The starting design was a 113-residue nanobody (VHH) directed against a bacterial LSM domain-containing protein. All structures and binding effects described here were predicted, and none were measured.

Target sequence: MQDSKSTYKKEYRNITIRTTDGSTLQGKVNIGIKERVSDIFTKTENPFIVLLDAEHRDGSGKVLFVNKRNIVWVEPGDQ

Starting design: QVQLVESGGGLVQPGRSLRLSCAASGYDFKLIYAAWYRQAPGKQRELVASIENEDDIEYADSVKGRFTISRDNGKNTVYLQMNSLKPEDTAVYYCNVGFRRYWGQGTQVTVSS

Computed backbone of the complex, before any changes:
Amino acid sequence: MQDSKSTYKKEYRNITIRTTDGSTLQGKVNIGIKERVSDIFTKTENPFIVLLDAEHRDGSGKVLFVNKRNIVWVEPGDQ
Amino acid sequence: QVQLVESGGGLVQPGRSLRLSCAASGYDFKLIYAAWYRQAPGKQRELVASIENEDDIEYADSVKGRFTISRDNGKNTVYLQMNSLKPEDTAVYYCNVGFRRYWGQGTQVTVSS
Repeated sequence: MQDSKSTYKKEYRNITIRTTDGSTLQGKVNIGIKERVSDIFTKTENPFIVLLDAEHRDGSGKVLFVNKRNIVWVEPGDQ
Repeated sequence: QVQLVESGGGLVQPGRSLRLSCAASGYDFKLIYAAWYRQAPGKQRELVASIENEDDIEYADSVKGRFTISRDNGKNTVYLQMNSLKPEDTAVYYCNVGFRRYWGQGTQVTVSS
């Protein structure tokens, strides 16, 4: 039987973020199937990214709205 | 499903060494944060050692100079080298990754004559 779930699957990408305060965050971004993590920075004007299921010093499993101006670098993780 | 598997605990005489290992399977990030905690009977769980980012390492005062934390991100494994063991080090040792998010089941370390 064809699994129709693949037709509706969201594209999650693991990323690691270094912030200007020296913190490191790890979590997921939800982007379109044909999009790249870089598109968040080059193709949208939203000043925030939404980091899902985030891990950081003050907690885990939360959604963080991370201000792009406070990001030093982003590293895409393995798929 | 993240699973942490600890190994290397046991019964040893004072002055001897043990090396604990903790392998994190299903954890899809580099081990940016990893730690070892311990809990002796009747006491609260306490931090033994932590490593964060590239080189931010902390030790409990009672283990400084005797214990060394390290990690191998190629194997998603964190280690605790425990030298010059004392009876006071007797405890269940717990591996922690993901900033308090994921915990191992614990491994017993017993130091006695």

Residues are numbered sequentially along each chain, not by an antibody scheme. The binder sat on a surface made mostly of strands. In CDR1, Y27 hydrogen-bonded to target Q26 and E55, F29 lay over target N14, Q26 and G27, and I32 rested on target T24 and Q26. Binder K30 paired with target E75 and hydrogen-bonded through its backbone to target Q26. In CDR2, E52 and E54 formed salt bridges with target R57 and R18, respectively, and N53 hydrogen-bonded to target T24. In CDR3, F99 lay against target E55, H56 and R57, while R101 paired with target D53 and E55.

Each trial was built on and compared with the best design so far, called the template. Substitution positions always refer to the binder.

## Trial 1

N to L at position 53, together with Y to L at position 102, gave a predicted loss. Binder N53 had hydrogen-bonded to target T24, which a leucine side chain cannot do, while binder Y102 had only grazed target E55. The variant could not be placed reliably on the target, and neither substitution was tested alone.

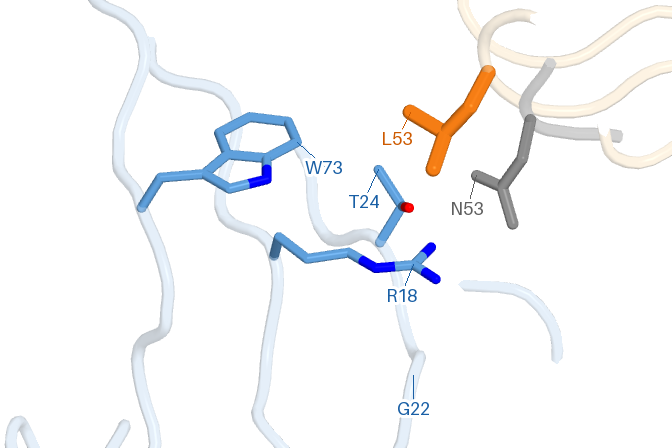
N to L at position 53 beside target R18, G22, T24 and W73, with the old side chain gray, the new one orange and target residues blue, as in all close-ups. Throughout, dashed lines are the polar contacts of just the one model drawn; the discussion ignores those that don't recur across predictions.

## Trial 2

E to P at position 52 was predicted to diminish binding. No dependable model of the complex emerged, but proline lacks the charge that had paired binder E52 with target R57. Its ring may also have constrained the CDR2 backbone.

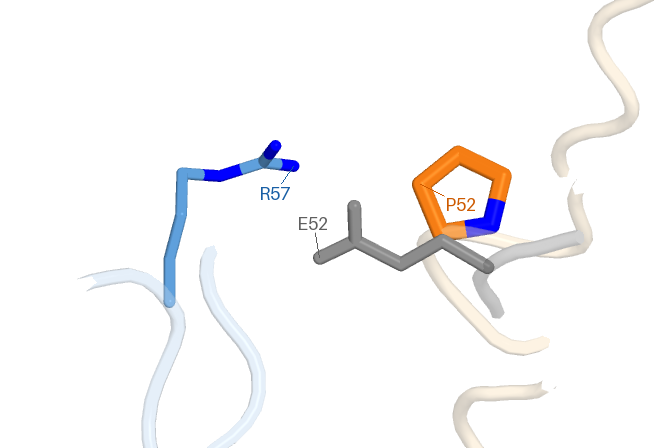
E to P at position 52, shown with target R57.

## Trial 3

F to Y at position 99 produced a large predicted gain, and this variant became the template. Phenylalanine had contacted target E55, H56 and R57, whereas tyrosine retained H56 and R57. An added hydroxyl may suit this polar patch, but no new hydrogen bond appeared, and the contacts do not explain the size of the gain.

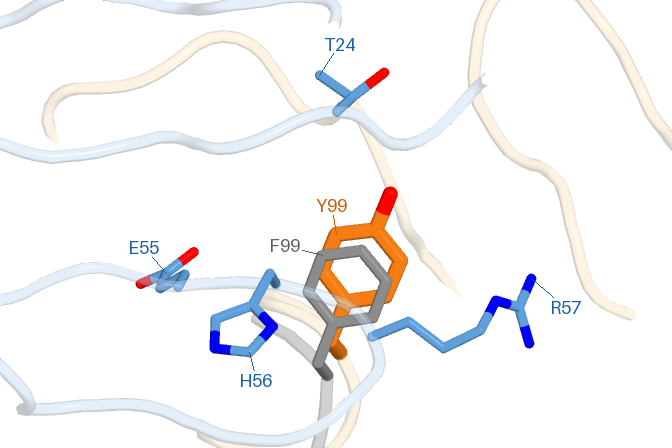
F to Y at position 99 beside target T24, E55, H56 and R57.

## Trial 4

Combining N to G at position 53 with Y to F at position 99 led to a large predicted loss. The binding geometry became uncertain. Glycine removed the side chain that had hydrogen-bonded to target T24, but undoing the substitution from trial 3 could account for the outcome by itself.

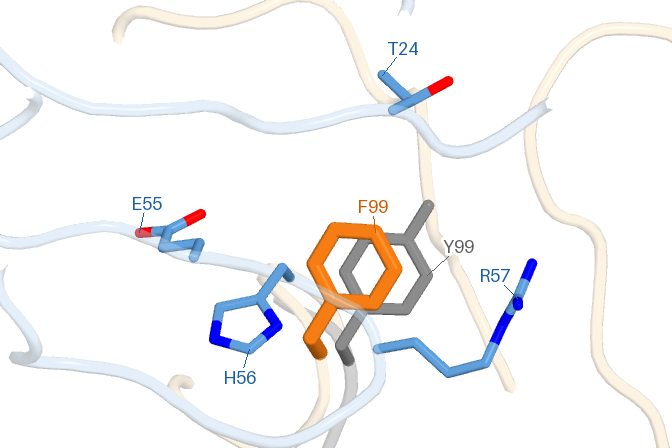
Y to F at position 99 near target T24, E55, H56 and R57.

## Trial 5

Y to F at position 99 and Y to M at position 102 were together predicted to diminish binding sharply. The new contacts could not be assigned with confidence. Since binder Y102 had been peripheral, the simplest inference is again that losing the tyrosine against target H56 and R57 was costly, although methionine may have contributed.

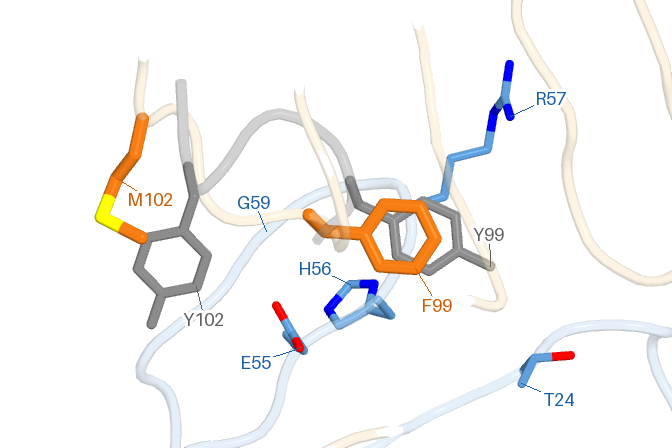
Y to F at position 99 and Y to M at position 102, with target T24, E55, H56, R57 and G59.

## Trial 6

R to K at position 101 caused a large predicted loss. Arginine had formed salt bridges with target D53 and E55. Lysine kept the D53 pairing and still lay against target E55 and S60, but it lost the E55 salt bridge and came close to the like charge of target K28. New packing of binder Y99 on target E55 did not compensate. Positive charge alone seemed insufficient, probably because arginine's broad guanidinium group can span neighboring carboxylates more readily than a compact amine can.

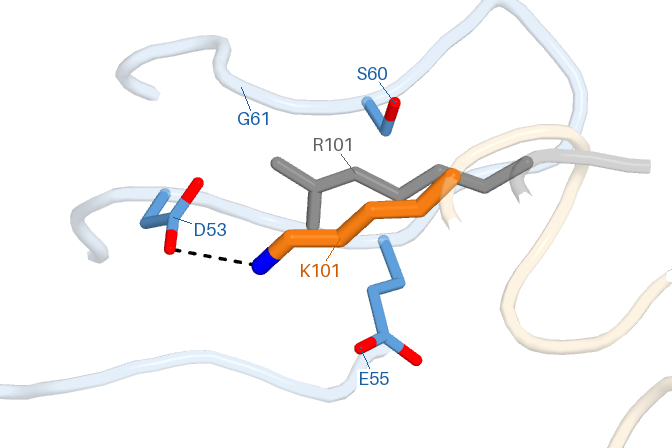
R to K at position 101 among target D53, E55, S60 and G61.

## Trial 7

I to Y at position 32, paired with Y to F at position 99, resulted in a predicted loss. In the template, I32 had rested on target T16, T24 and Q26, and tyrosine exchanged the Q26 contact for target W73. Binder F99 regained contact with target E55. Elsewhere, binder D28 hydrogen-bonded to target N14, binder F29 reached target I15, and binder R101 hydrogen-bonded to the backbone of target D53. The loss was milder than reversing trial 3 would suggest, so binder Y32 may have offset part of the cost.

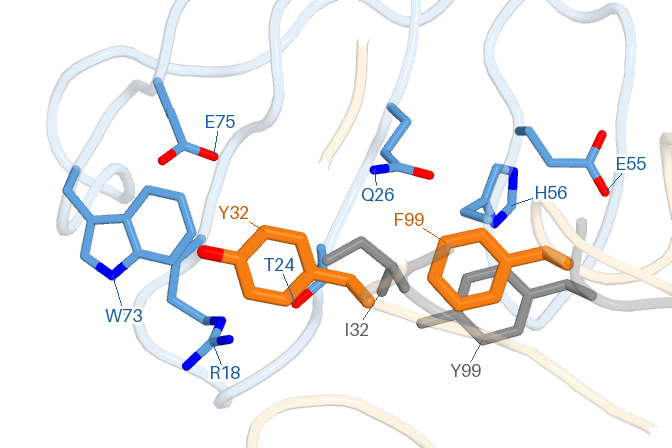
I to Y at position 32 and Y to F at position 99, with target R18, T24, Q26, E55, H56, W73 and E75.

## Trial 8

Y to K at position 27 with Y to H at position 99 was predicted to diminish binding greatly. Binder Y27 had hydrogen-bonded to target Q26 and E55, and binder Y99 had covered target H56 and R57. With both tyrosines replaced and no reliable bound structure, the loss could not be traced to either substitution.

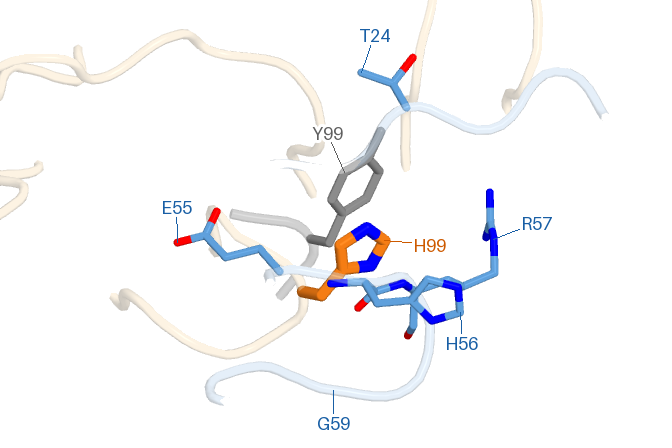
Y to H at position 99 alongside target T24, E55, H56, R57 and G59.

## Trial 9

For Y to F at position 27 plus Y to P at position 99, the outcome was a large predicted loss. The binder's placement was unresolved. Phenylalanine lacks the hydroxyl available for bonding to target Q26 and E55, while proline removed an aromatic ring from CDR3 and may have bent the loop. Either could have mattered.

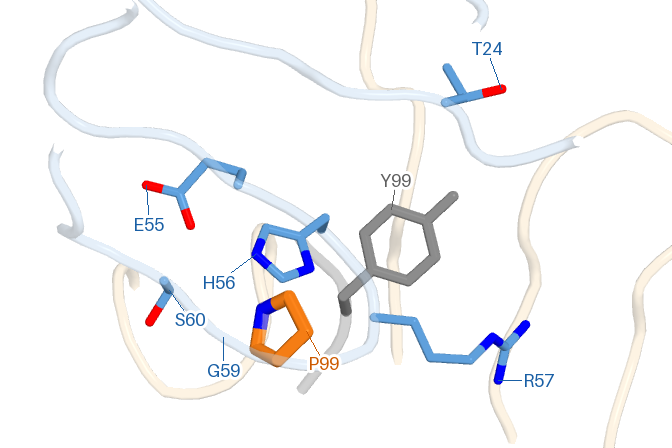
Y to P at position 99, shown with target T24, E55, H56, R57, G59 and S60.

## Trial 10

G to N at position 98 brought a large predicted loss. Glycine had made only marginal contact with target E55, and the variant had no well-defined binding mode, so the contacts offer little explanation. CDR3 may need glycine's small size or backbone freedom to position the neighboring aromatic residue.

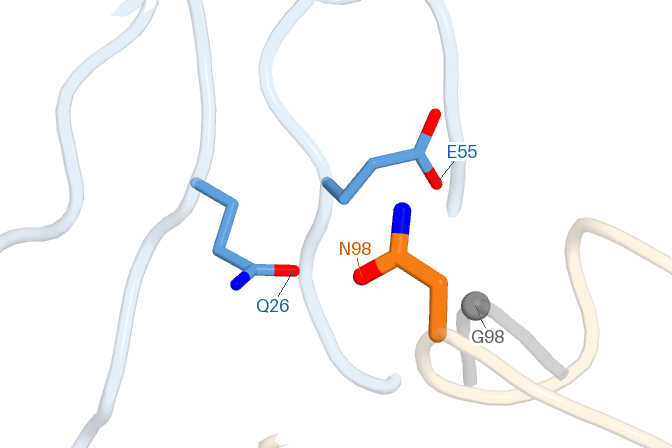
G to N at position 98 next to target Q26 and E55.

## Trial 11

Y to R at position 99 was predicted to diminish binding strongly. Although the complex could not be modelled with confidence, the substitution replaced a ring lying against target H56 and R57 with a flexible cation. Repulsion by target R57 is a plausible contributor, despite the nearby acidic E55.

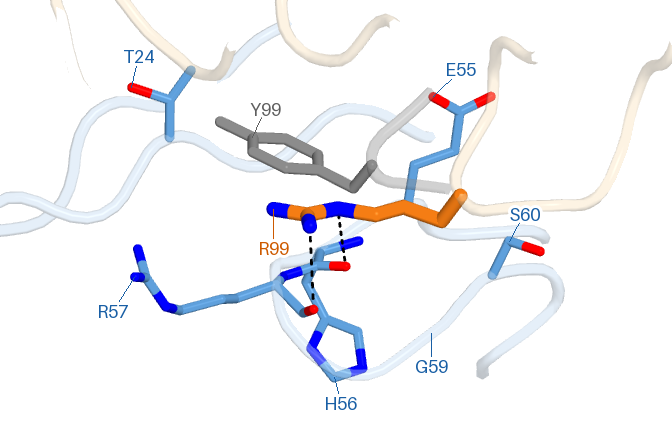
Y to R at position 99 near target T24, E55, H56, R57, G59 and S60.

## Trial 12

With R to N at position 101, the predicted loss was large. No trustworthy bound arrangement was found. Asparagine is short and neutral, so it presumably could not replace arginine's salt bridges to target D53 and E55.

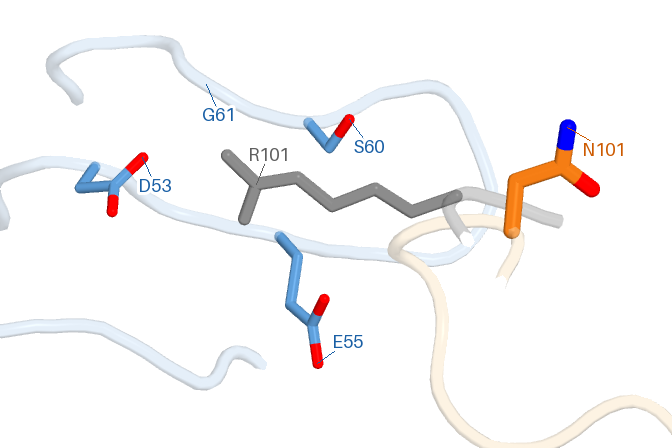
R to N at position 101 beside target D53, E55, S60 and G61.

## Trial 13

Y to L at position 99 yielded a large predicted loss. Leucine's contacts remained uncertain, but its branched side chain lacks the flat face that tyrosine could offer target H56 and R57. Hydrophobicity alone appeared insufficient here.

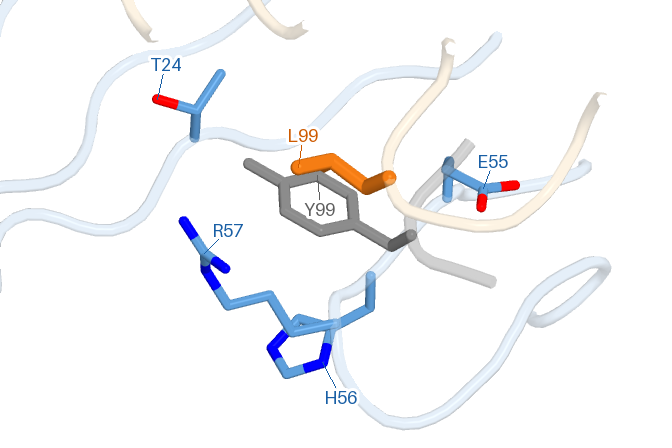
Y to L at position 99, shown with target T24, E55, H56 and R57.

## Trial 14

I to H at position 32 was predicted to diminish binding severely. Isoleucine had nestled against target T16, T24 and Q26, and the variant had no reliable orientation on that surface. The more polar histidine may be a poor partner for the threonine methyl groups. Bulk seems a less likely cause, since tyrosine had been accommodated in trial 7.

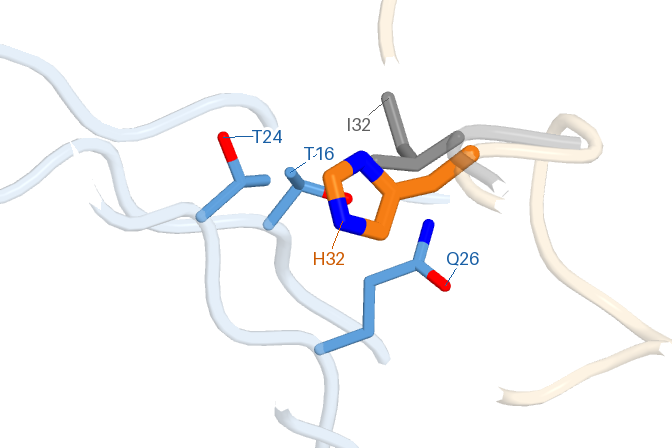
I to H at position 32 next to target T16, T24 and Q26.

## Trial 15

D to Q at position 28 and R to H at position 101 jointly gave a large predicted loss. Glutamine hydrogen-bonded to target N14, which aspartate had only brushed, and binder Y99 gained contact with target E55. Histidine stayed against target E55 and S60 but formed no salt bridge to D53 or E55. Given trials 6 and 12, removing arginine was the likelier cause.

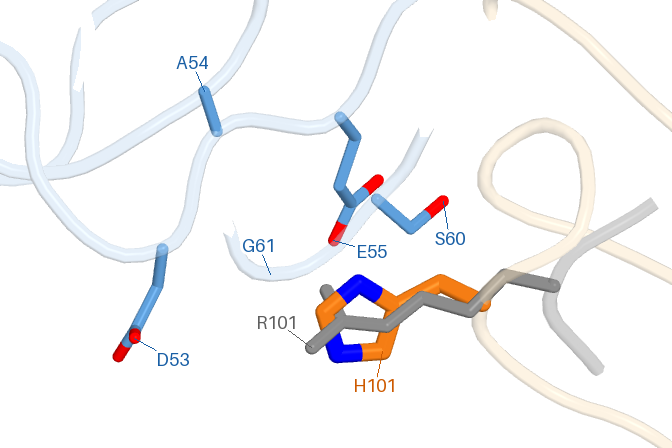
R to H at position 101 among target D53, A54, E55, S60 and G61.

## Trial 16

D to T at position 28 was predicted to boost binding, and T28 joined Y99 in the template. Where aspartate had scarcely reached target N14, threonine formed both side-chain and backbone hydrogen bonds with it. Binder F29 also gained contact with target E55. A small, neutral side chain with a hydroxyl may have let CDR1 settle more closely against this strand.

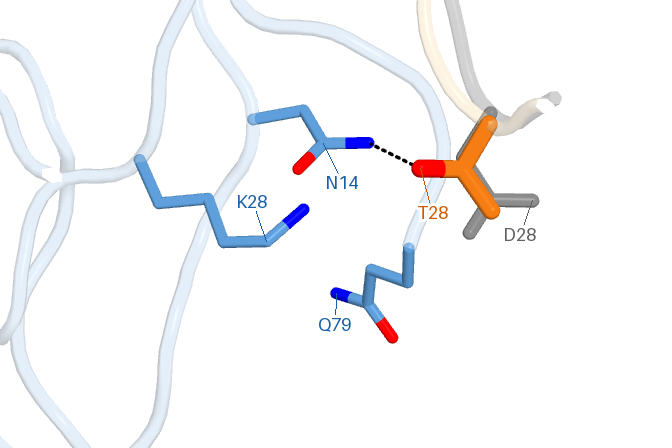
D to T at position 28 near target N14, K28 and Q79.

## Trial 17

F to R at position 29 together with Y to W at position 99 gave a predicted gain, and both entered the template. Arginine preserved phenylalanine's packing against target N14, Q26, G27 and E55. It added hydrogen bonds to target N14 and the D53 backbone, along with salt bridges to target D53 and E55. Tryptophan kept the contacts with target H56 and R57 and extended to T24 and E55. Binder T28 lost its backbone hydrogen bond to target N14.

Arginine plausibly suited the acidic patch, and the larger ring covered more of the target, but neither substitution was tested alone, so the gain belongs to the pair.

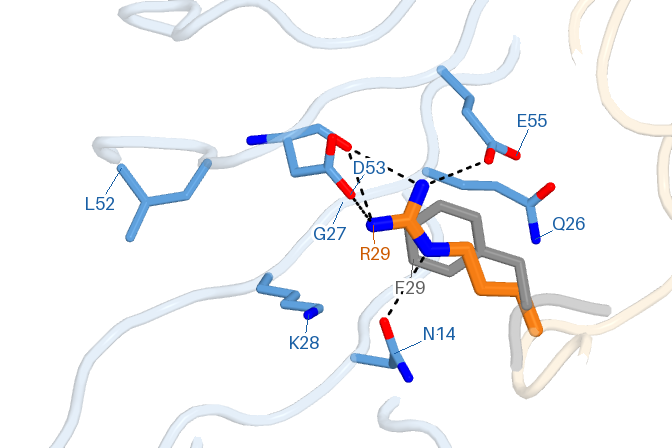
F to R at position 29 with target N14, Q26, G27, K28, L52, D53 and E55.

## Trial 18

R to S at position 101 led to a large predicted loss. Serine still touched target E55 but gave up the salt bridges to target D53 and E55 and the contact with target S60. Binder R29, which engaged the same acidic residues in the template, apparently could not stand in for R101.

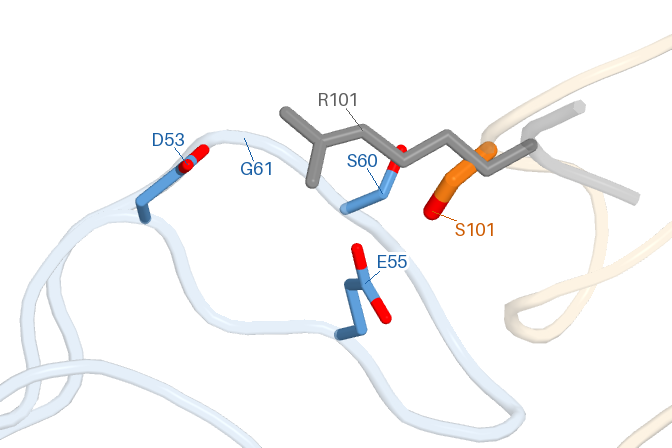
R to S at position 101 beside target D53, E55, S60 and G61.

## Final design and target preferences

The best design was that of trial 17, a large predicted gain over the start, with a confidently modelled interface. It carried D to T at position 28, F to R at position 29 and F to W at position 99.

Final design: QVQLVESGGGLVQPGRSLRLSCAASGYTRKLIYAAWYRQAPGKQRELVASIENEDDIEYADSVKGRFTISRDNGKNTVYLQMNSLKPEDTAVYYCNVGWRRYWGQGTQVTVSS

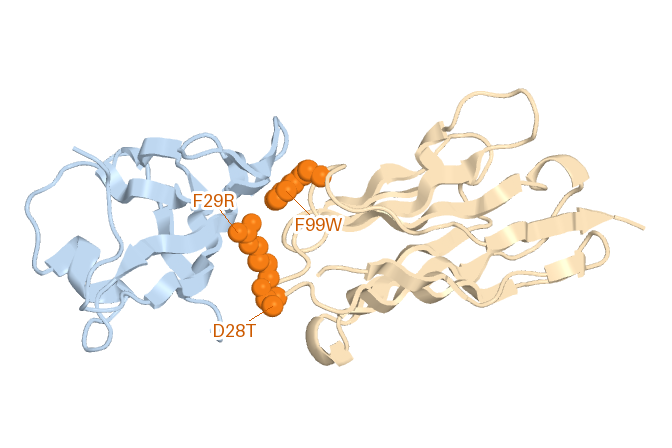
The whole final complex, with the target pale blue, the binder pale orange and side chains that differ from the start as orange spheres.

The predictions favored a binder that meets target D53 and E55 with arginine, most clearly at position 101 and possibly also at position 29. Against target H56 and R57, they favored a large aromatic side chain bearing a polar group at position 99: tyrosine, or tryptophan when accompanied by binder R29. Threonine was preferred to aspartate at position 28, facing target N14, and isoleucine to histidine at position 32, over target T16 and T24.

Polar contacts completed the modelled interface. Binder K30, E52 and E54 paired with target E75, R57 and R18, respectively. Hydrogen bonds joined binder Y27 to target E55, binder N53 to target R18 and T24, and binder R100 to the backbone of target R57. Of these binder residues, only E52 was substituted alone, so the needs of the others are less certain.

The predictions disfavored replacing binder R101, even with lysine. They also argued against leucine, arginine or a return to phenylalanine at position 99, histidine at position 32, proline at position 52, and asparagine in place of the glycine at position 98.